Designing a minibinder against an Ohtaekwangia beta-lactamase-inhibitor-like protein

The target is a beta-lactamase-inhibitor-like, PepSY-like protein from Ohtaekwangia, or possibly one domain of it.

Target sequence: MKKVLSTLVLAMAVVTGASAQSSSVRIKAAEAEIPVNVLESFKRDFKGGEGEEWAILPAKLVNEEYIVSELNTQSGTKPSYYSVKIKGSNVHSEALYDTNGKLVRMKEVVKNTALPNEVRNVISKRNPGYSIVKDNEIIKEGKSTVTFYRVTILKGKEKKVITVDPHGGHLKEKKIV

Starting binder sequence: MDVAEEANELLELAKTNSYEFYERYRRFIRFVKRKKKENGLDDSELIRVKIYLRFIERYMRKR

This is the structural model for those sequences.
């Protein structure tokens, strides 16, 4: 008499990190961990596109990364959000879904955009002797559209990344090496 | 009109550089303008429309 051993295992929730982490940390997710209605909405919204790097995000991290307007989560209960990356040739996108399968935010990073002259002039005036070596246009989509630029500038060995609004308003600066 | 389906068809038509693309693109723009005026698009639909229009516009510039 032979018994067939069923290899059942792989209830492996590879929940990256401890699930007890309260956090601003995105949690990598297998597609099987994403609600079916979210997957169906994504396939409908981006027909022919392949989603990569699914993740589960707490509302706090969403508000920090998609600062167009805060998601209004008035209760102490923070719903999960589901992100997915969509890679293009020079546009990299990240879509954000709620638990109802609604597309609630979108971020687009456009490489090698033409900087507005106003932005270029303000950067040059504030950073004498630096030259622009790289730029990205960042478009955050929600109830409103917010555009800003992340510009890498170089002077000799001094490298900085500057975040500016469309009029050259200085939002952030980060020194690199 | 299903906005996502029409936008995807417009992207395919743009690749052929056809007269049909420009006529349908103009109709799509008029439809979106009318629906926005009527408040006939929810927030998610508005996000999708803006994204699709940017994709189409970027593709048109590459020609």
């Amino acid at each position: 008499m032979k018994k067939v051993l069923s290899t059942l295992v792989l209830a492996m929730a590879v929940v990256t990190g401890a699930s007890a982490q309260s956090s601003s940390v995105r949690i990598k997710a297998a597609e099987a961990e994403i609600p079916v209605n979210v997957l169906e909405s994504f396939k409908r919204d981006f027909k022919g596109g392949e989603g990569e790097e699914w993740a589960i995000l707490p509302a706090k991290l969403v508000n920090e990364e998609y600062i167009v307007s805060e998601l209004n989560t008035q209760s102490g209960t923070k719903p999960s959000y589901y992100s997915v990356k969509i890679k293009g040739s020079n546009v990299h996108s990240e879509a954000l879904y709620d638990t109802n399968g609604k597309l609630v935010r979108m971020k687009e990073v456009v490489k090698n955009t033409a900087l507005p002259n106003e932005v270029r002039n303000v950067i040059s005036k504030r950073n004498p002797g630096y030259s622009i070596v790289k730029d990205n246009e960042i478009i955050k989509e929600g109830k409103s559209t917010v555009t800003f630029y992340r510009v890498t500038i170089l002077k000799g060995k001094e490298k900085k990344v500057i975040t500016v609004d469309p009029h050259g308003g200085h939002l952030k600066e980060k020194k690199i090496v | 009109m299903d906005v996502a389906e029409e936008a995807n068809e417009l992207l395919e038509l743009a690749k052929t550089n056809s007269y049909e693309f420009y006529e349908r693109y103009r109709r799509f723009i008029r439809f979106v303008k009318r629906k926005k005026k009527e408040n006939g698009l929810d927030d998610s639909e508005l996000i999708r429309v803006k994204i699709y229009l940017r994709f189409i516009e970027r593709y048109m510039r590459k020609r």

All structures and effects on binding described here are computed predictions, not laboratory measurements.

1. The first variant carries Ala4Arg and Phe55Trp. In the starting binder, which is the initial reference, Ala4 has no lasting target contact and Phe55 only grazes target Ser93. The pair is predicted to strengthen binding and becomes the reference. Arg4 forms a salt bridge with target Asp45, despite lying near the like charge of Arg44. Trp55 rests against target Phe46 and Ile86 and hydrogen-bonds to Glu108. Its larger ring probably suits a site with both nonpolar and polar partners, though either mutation could supply the gain.

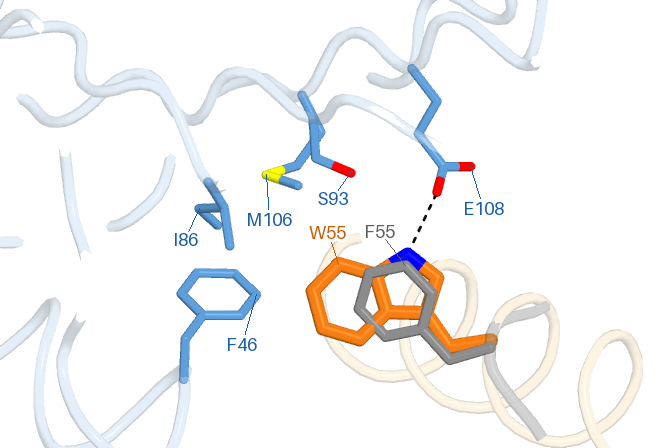
Phe55Trp is shown near target Phe46, Ile86 and Glu108, with the old side chain gray, the new one orange and target residues blue. Each close-up shows one of several predicted models, with close polar atoms joined by dashes; the text counts only contacts that most of the models share.

2. Arg4Lys is paired with Ile47Gln. Binder Arg4 pairs with target Asp45, while Ile47, in the third helix, lies against target Leu103, Val104, Met106, Glu141 and Gly142. The variant underperforms badly in silico and is discarded. The model cannot place it reliably on the target. Since lysine preserves the charge at position 4, the likelier cause is a polar amide in the largely nonpolar site of Ile47.

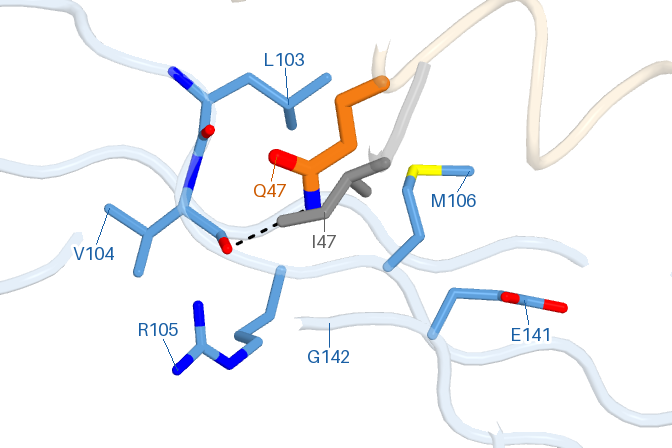
Ile47Gln is shown with target Leu103, Val104, Met106 and Gly142.

3. This variant combines Asn39Gly and Lys50Arg. Binder Asn39 is a loop residue with no regular partner on the target. Lys50 forms a salt bridge with target Glu141 and a hydrogen bond to the Gly142 backbone. The variant outperforms the reference in silico and replaces it. Arg50 keeps these interactions, touches target Ser144 and hydrogen-bonds to Thr145. Its broad guanidinium group plausibly serves several partners at once, although Gly39 might contribute through loop geometry.

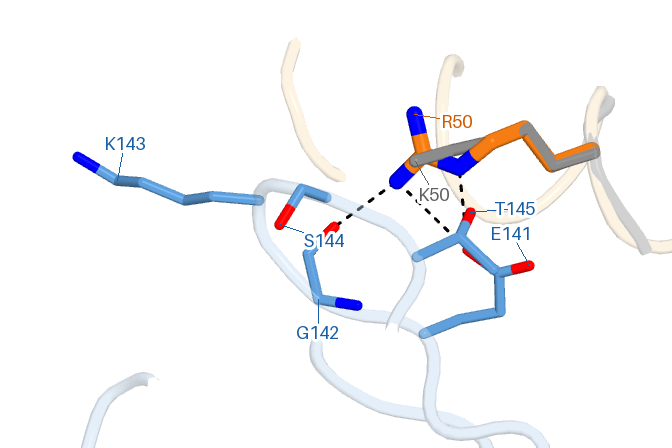
Lys50Arg is shown with target Glu141, Gly142, Ser144 and Thr145.

4. The mutations here are Asn8Tyr and Ser44Asn. Binder Asn8 hydrogen-bonds to the target backbone at Asp45 and Lys47, and Ser44 does so at Leu103. Together they are predicted to weaken binding, so the reference stands. Tyr8 touches target Phe46 and keeps the Lys47 bond but loses the one to Asp45. Asn44 retains its bond, while binder Asp42 loses a salt bridge with target Lys102. The larger side chains may disturb the close approach to the target backbone.

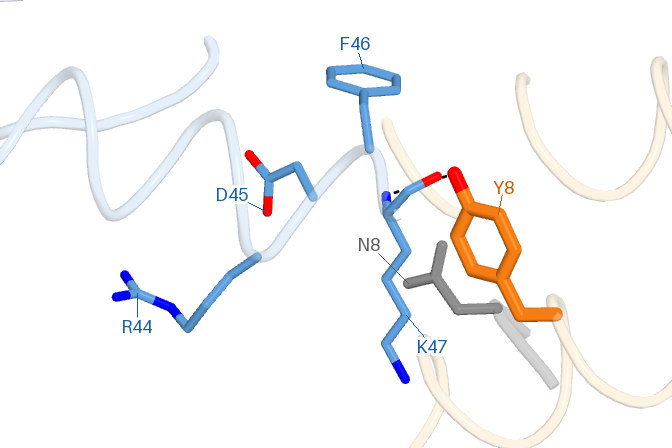
Asn8Tyr is shown with target Asp45, Phe46 and Lys47.

5. Arg4His and Arg48Ile replace binder arginines that both form salt bridges with target Asp45; Arg48 also touches Leu103. Predicted binding is essentially unchanged, and the variant is not adopted. His4 hydrogen-bonds to target Asp45, and Ile48 lies against Asp45 and Leu103. The salt bridges thus seem dispensable when a hydrogen bond and nonpolar contact take their place.

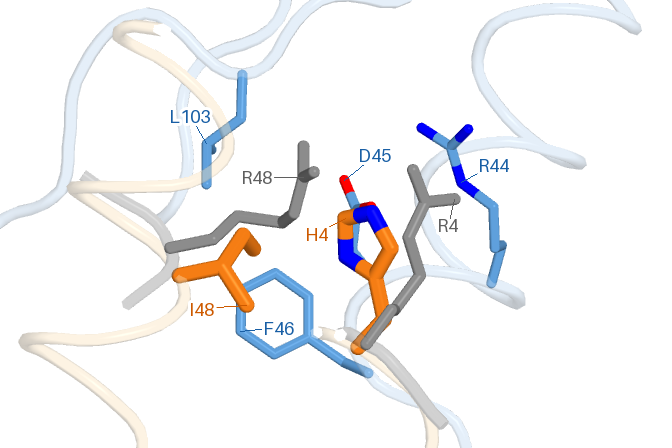
Arg4His and Arg48Ile are shown with target Arg44, Asp45 and Leu103.

6. Asn8Tyr now accompanies Tyr52His. Binder Asn8 bonds to the target backbone at Asp45 and Lys47, while Tyr52 bonds to the Asp45 backbone and leans on Asp45 and Phe46. In silico, the variant underperforms and is set aside. Tyr8 again lacks the Asp45 bond, and His52 keeps its hydrogen bond but loses the ring packing. Tyr8 is a suspect because it also appears in variant 4, but the smaller ring at position 52 may share the blame.

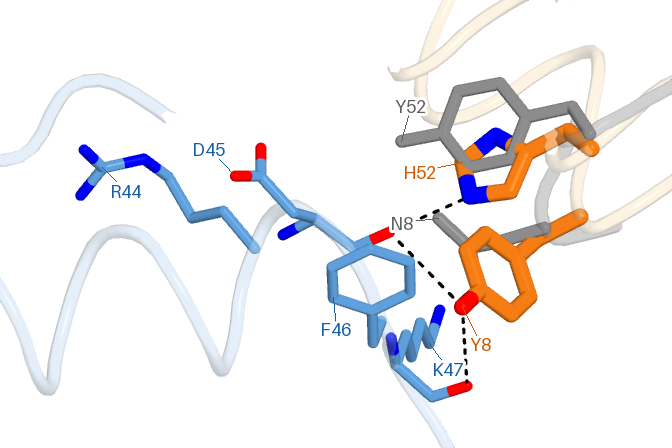
Asn8Tyr and Tyr52His are shown with target Asp45, Phe46 and Lys47.

7. This variant introduces Ile47Gly and Tyr52Arg. Binder Ile47 covers target Leu103, Val104 and Gly142, and Tyr52 engages target Asp45 and Phe46. The pair is predicted to weaken binding severely and is dropped. No dependable arrangement of the complex emerges. Glycine removes a nonpolar side chain and tends to destabilize helices, while arginine puts a charge beside target Phe46; either could be responsible.

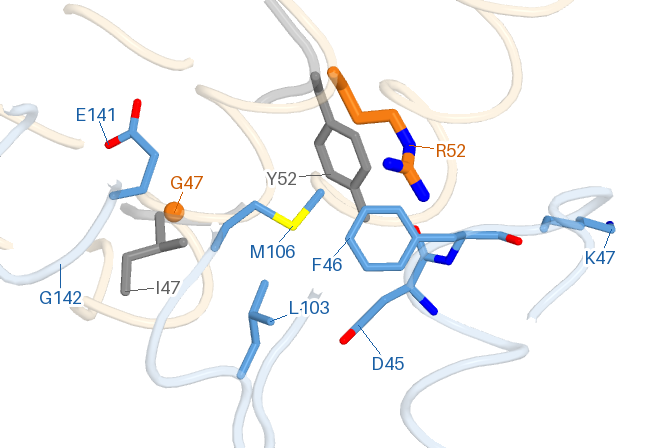
Ile47Gly and Tyr52Arg are overlaid on the reference pose, with target Asp45, Phe46, Leu103 and Met106.

8. Asp43His is combined with Arg48Leu. Binder Asp43 only brushes target Lys143, whereas Arg48 pairs with target Asp45 and touches Leu103. These mutations are predicted to strengthen binding, and the variant becomes the reference. His43 lies against target Val104 and Gly142 and hydrogen-bonds to the Val104 backbone. Leu48 gives up the salt bridge but reaches target Phe46 as well as Asp45 and Leu103. Both changes plausibly extend the packing around binder Ile47, and their shares cannot be separated.

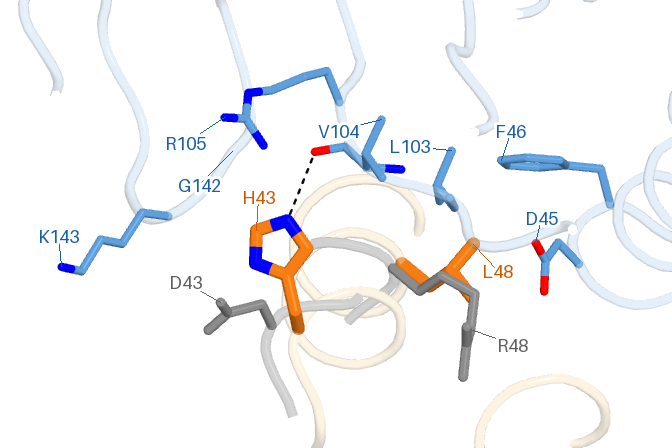
Arg48Leu and Asp43His are shown with target Asp45, Phe46, Leu103, Val104 and Gly142.

9. Lys37Ala and Ile51Val are tested together. Binder Lys37 has no persistent target contact, while Ile51 touches target Met106, Glu108 and Glu141. The variant performs on a par with the reference in silico and is not kept. Ala37 stays clear of the target, and Val51 loses only the Glu108 contact. Valine probably preserves enough of the branched, nonpolar shape to cover target Met106.

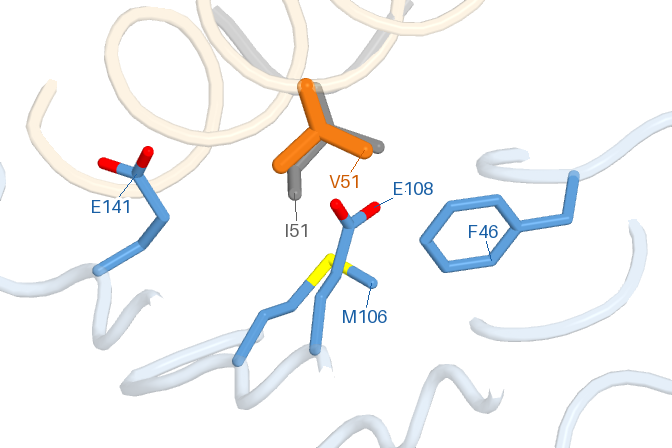
Ile51Val is shown with target Phe46, Met106, Glu108 and Glu141.

10. Glu23Arg joins Ile51Val. Binder Glu23 sits in the second helix without a target partner, and Ile51 meets target Met106, Glu108 and Glu141. Predicted binding holds level, leaving the reference in place. Val51 again keeps target Met106 and Glu141. Arg23 finds no partner either, which may explain why reversing the charge matters so little.

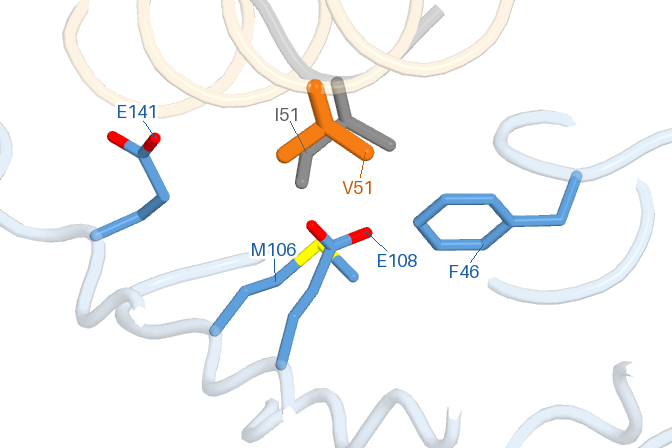
Ile51Val is drawn beside target Met106, Glu108 and Glu141.

11. Ser18Leu alters a binder loop residue outside the interface, while Ile51Val shortens the side chain against target Met106, Glu108 and Glu141. No appreciable change in binding is predicted, and neither mutation is retained. Leu18 does not engage the target, so its added nonpolar surface presumably goes unused. Val51 behaves as before, and binder Arg50 loses some packing with target Glu141 at no evident cost.

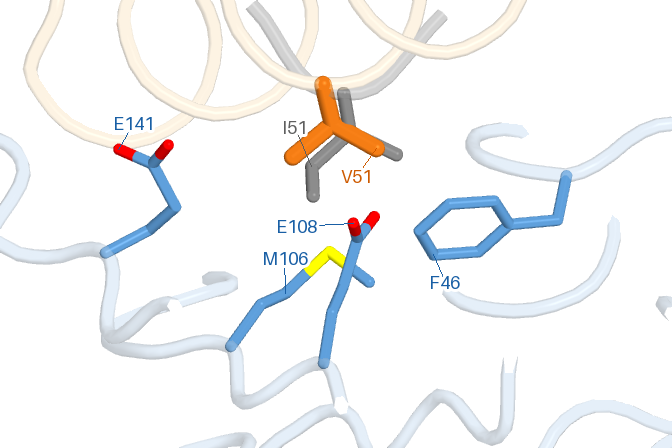
Target Phe46, Met106, Glu108 and Glu141 surround Ile51Val.

12. Ile29Leu and Leu53Val affect the binder's second and third helices, at positions with no sustained target contact. In silico, the variant matches the reference, which is kept. Neither new side chain reaches the target, and the binder's fold apparently accommodates these conservative exchanges.

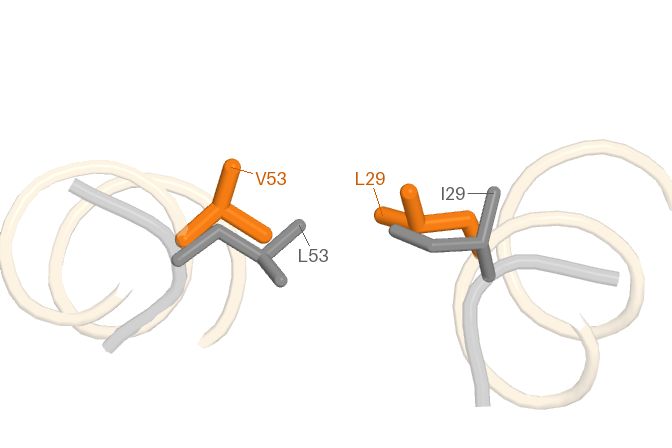
Ile29Leu and Leu53Val are shown, with no target residue near enough to draw.

13. This variant pairs Ser44Asn with Ile51Tyr. Binder Ser44 touches target Leu103 and bonds to its backbone, and Ile51 lies against target Met106, Glu108 and Glu141. The combination is predicted to weaken binding sharply and is rejected. Asn44 adds hydrogen bonds to target Asp45 and the Gly101 backbone, and Tyr51 bonds to Ser93 but leaves Glu141. Meanwhile, binder His43 loses its hold on target Val104 and Gly142. The bulky ring may displace the helix, perhaps with help from Asn44, and the extra hydrogen bonds do not compensate.

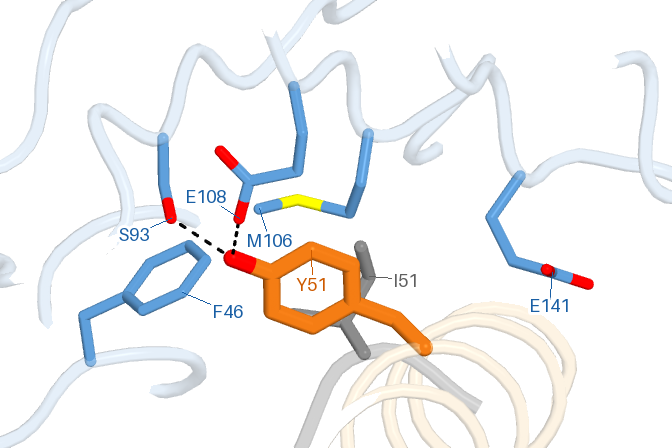
Ile51Tyr is shown with target Ser93, Met106, Glu108 and Glu141.

14. Asp42Glu is tried alongside Ile51Val. In this reference, binder Asp42 has no stable target partner, while Ile51 contacts target Met106, Glu108 and Glu141. The predicted effect on binding is negligible, and the reference carries on. The longer Glu42 forms a salt bridge with target Lys102, and Val51 again loses Glu108. A charge pair made from a loop may be too mobile or exposed to add much.

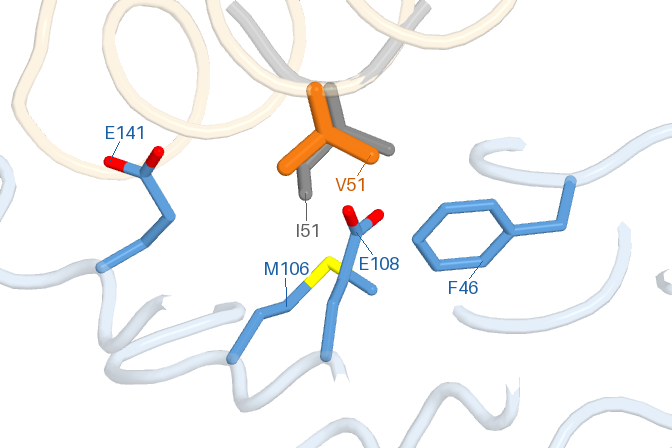
Ile51Val appears with target Met106, Glu108 and Glu141.

15. Ile47Met and Leu48Tyr change adjacent binder residues. Ile47 contacts target Leu103, Val104, Met106, Glu141 and Gly142, and Leu48 contacts target Asp45, Phe46 and Leu103. The variant underperforms by a wide margin in silico and is discarded. Met47 trades target Met106 for Arg105. Tyr48 bonds to the target Asp45 backbone but leaves Phe46 and Leu103, and binder His43 separates from target Val104. This patch seems to demand a particular shape as well as nonpolar character.

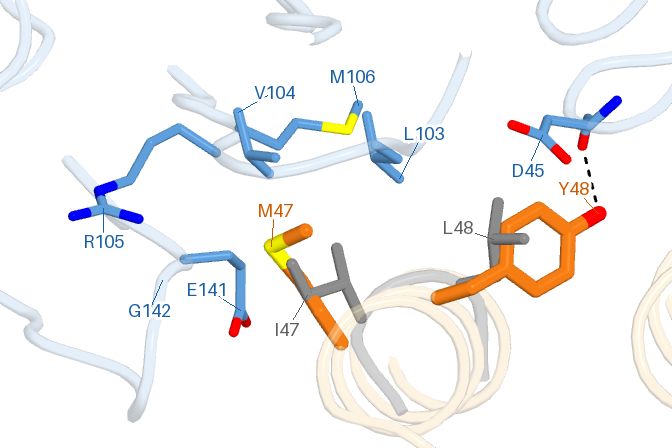
Ile47Met and Leu48Tyr are shown with target Asp45, Leu103, Val104 and Met106.

16. Glu5Gln and Arg54Phe each remove a binder charge. Glu5 forms a salt bridge with target Lys47, while Arg54 pairs with target Glu108 and Glu141 and touches Ile139. Binding is predicted to weaken, so the variant is not taken forward. Gln5 scarcely reaches target Lys47. Phe54 lies against target Val91, Glu108, Val110 and Ile139, but binder Trp55 and Arg58 lose their polar links to target Glu108. The added nonpolar contact apparently cannot replace the lost charge pairing.

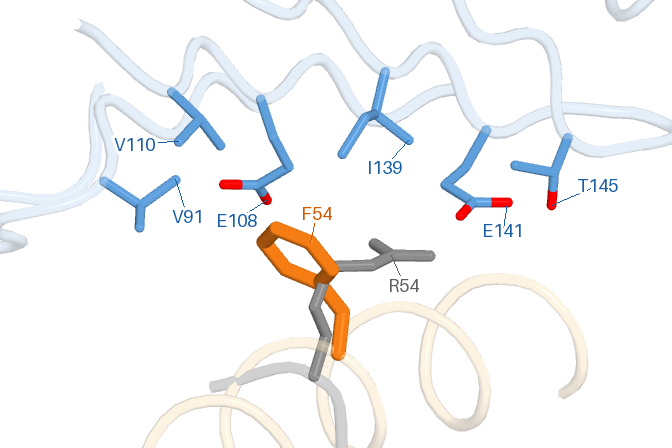
Arg54Phe is shown with target Val91, Glu108, Val110, Ile139 and Glu141.

17. Arg4Tyr comes with Ile51Met. Binder Arg4 touches target Arg44 and pairs with Asp45, and Ile51 meets target Met106, Glu108 and Glu141. The model predicts much weaker binding, and the reference stays. Tyr4 retains only target Arg44, and Met51 only Met106. The lost salt bridge may matter, and flexible methionine may fit less snugly than branched isoleucine or valine.

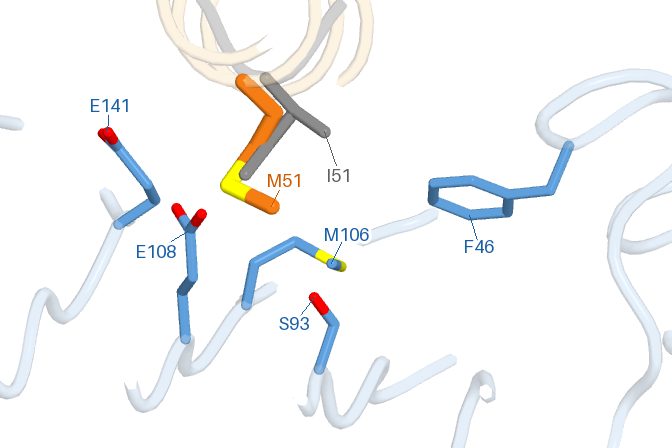
Ile51Met is shown with target Phe46, Met106, Glu108 and Glu141.

18. Leu48Val and Ile51Val both shorten binder side chains. Leu48 touches target Asp45, Phe46 and Leu103, while Ile51 touches target Met106, Glu108 and Glu141. The variant is about even with the reference in silico and is not adopted. Val48 keeps only target Asp45 and Val51 only Met106, and binder Tyr52 loses its hydrogen bond. Binder Asn8 gains one to the target Gly48 backbone, but the contacts do not fully explain this tolerance.

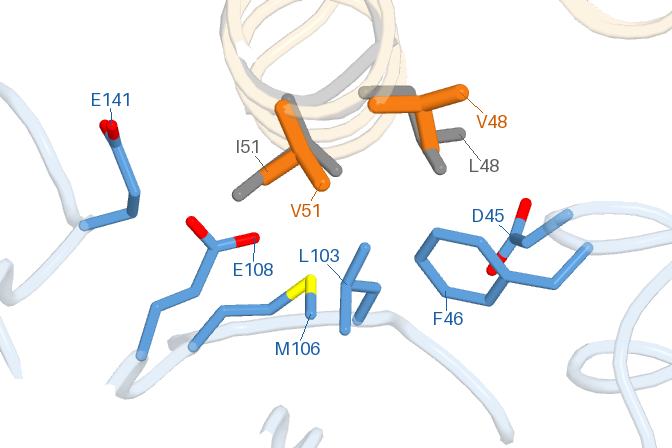
Ile51Val and Leu48Val are shown with target Asp45, Phe46, Leu103 and Met106.

19. This variant carries Arg4Phe and Tyr52Leu. Binder Arg4 touches target Arg44 and pairs with Asp45, while Tyr52 bonds to the Asp45 backbone and rests on Phe46. The pair is predicted to weaken binding and is set aside. Phe4 makes no lasting contact, and Leu52 keeps target Phe46 but cannot supply the hydrogen bond. Losing these polar links to target Asp45 is a plausible cause.

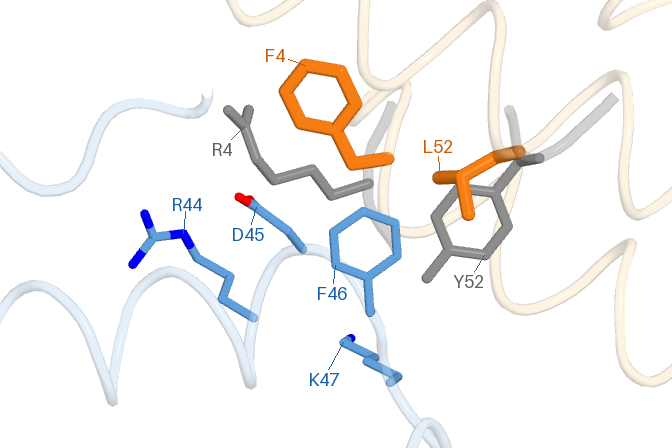
Tyr52Leu and Arg4Phe are shown with target Arg44, Asp45 and Phe46.

The best design is variant 8, which carries Ala4Arg, Asn39Gly, Asp43His, Arg48Leu, Lys50Arg and Phe55Trp. It far outperforms the starting binder in silico, and its interface is predicted with confidence.

Final binder sequence: MDVREEANELLELAKTNSYEFYERYRRFIRFVKRKKKEGGLDHSELILVRIYLRWIERYMRKR

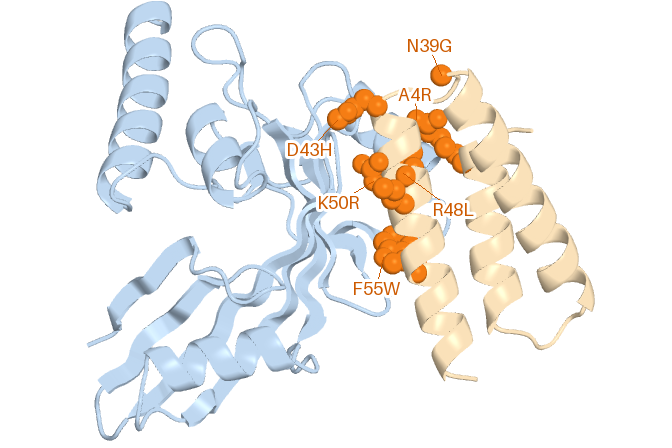
The final complex is shown with the target pale blue, the binder pale orange and the side chains that differ from the start as orange spheres.

The predictions favor a binder whose third helix lays compact nonpolar side chains over target Phe46, Leu103, Val104 and Met106. This means isoleucine at binder position 47, leucine at 48 and isoleucine at 51, with valine tolerated at the latter two. Binder His43 and Ser44 add hydrogen bonds to the target backbone, while Tyr52 and Trp55 combine aromatic contact on target Phe46 with hydrogen bonding. Arginines at binder positions 50, 54 and 58 complement target Glu108 and Glu141. On the first helix, the favored residues are arginine or histidine at position 4 for target Asp45, with Glu5 and Asn8 facing target Lys47.

The computed results argue against replacing binder Ile47, placing tyrosine at 8, 48 or 51, or using methionine at 51 or asparagine at 44. They also discourage phenylalanine or tyrosine at 4, replacing Tyr52, and removing the charges at 5 and 54. Because every variant carries two mutations, these preferences remain inferences about individual positions.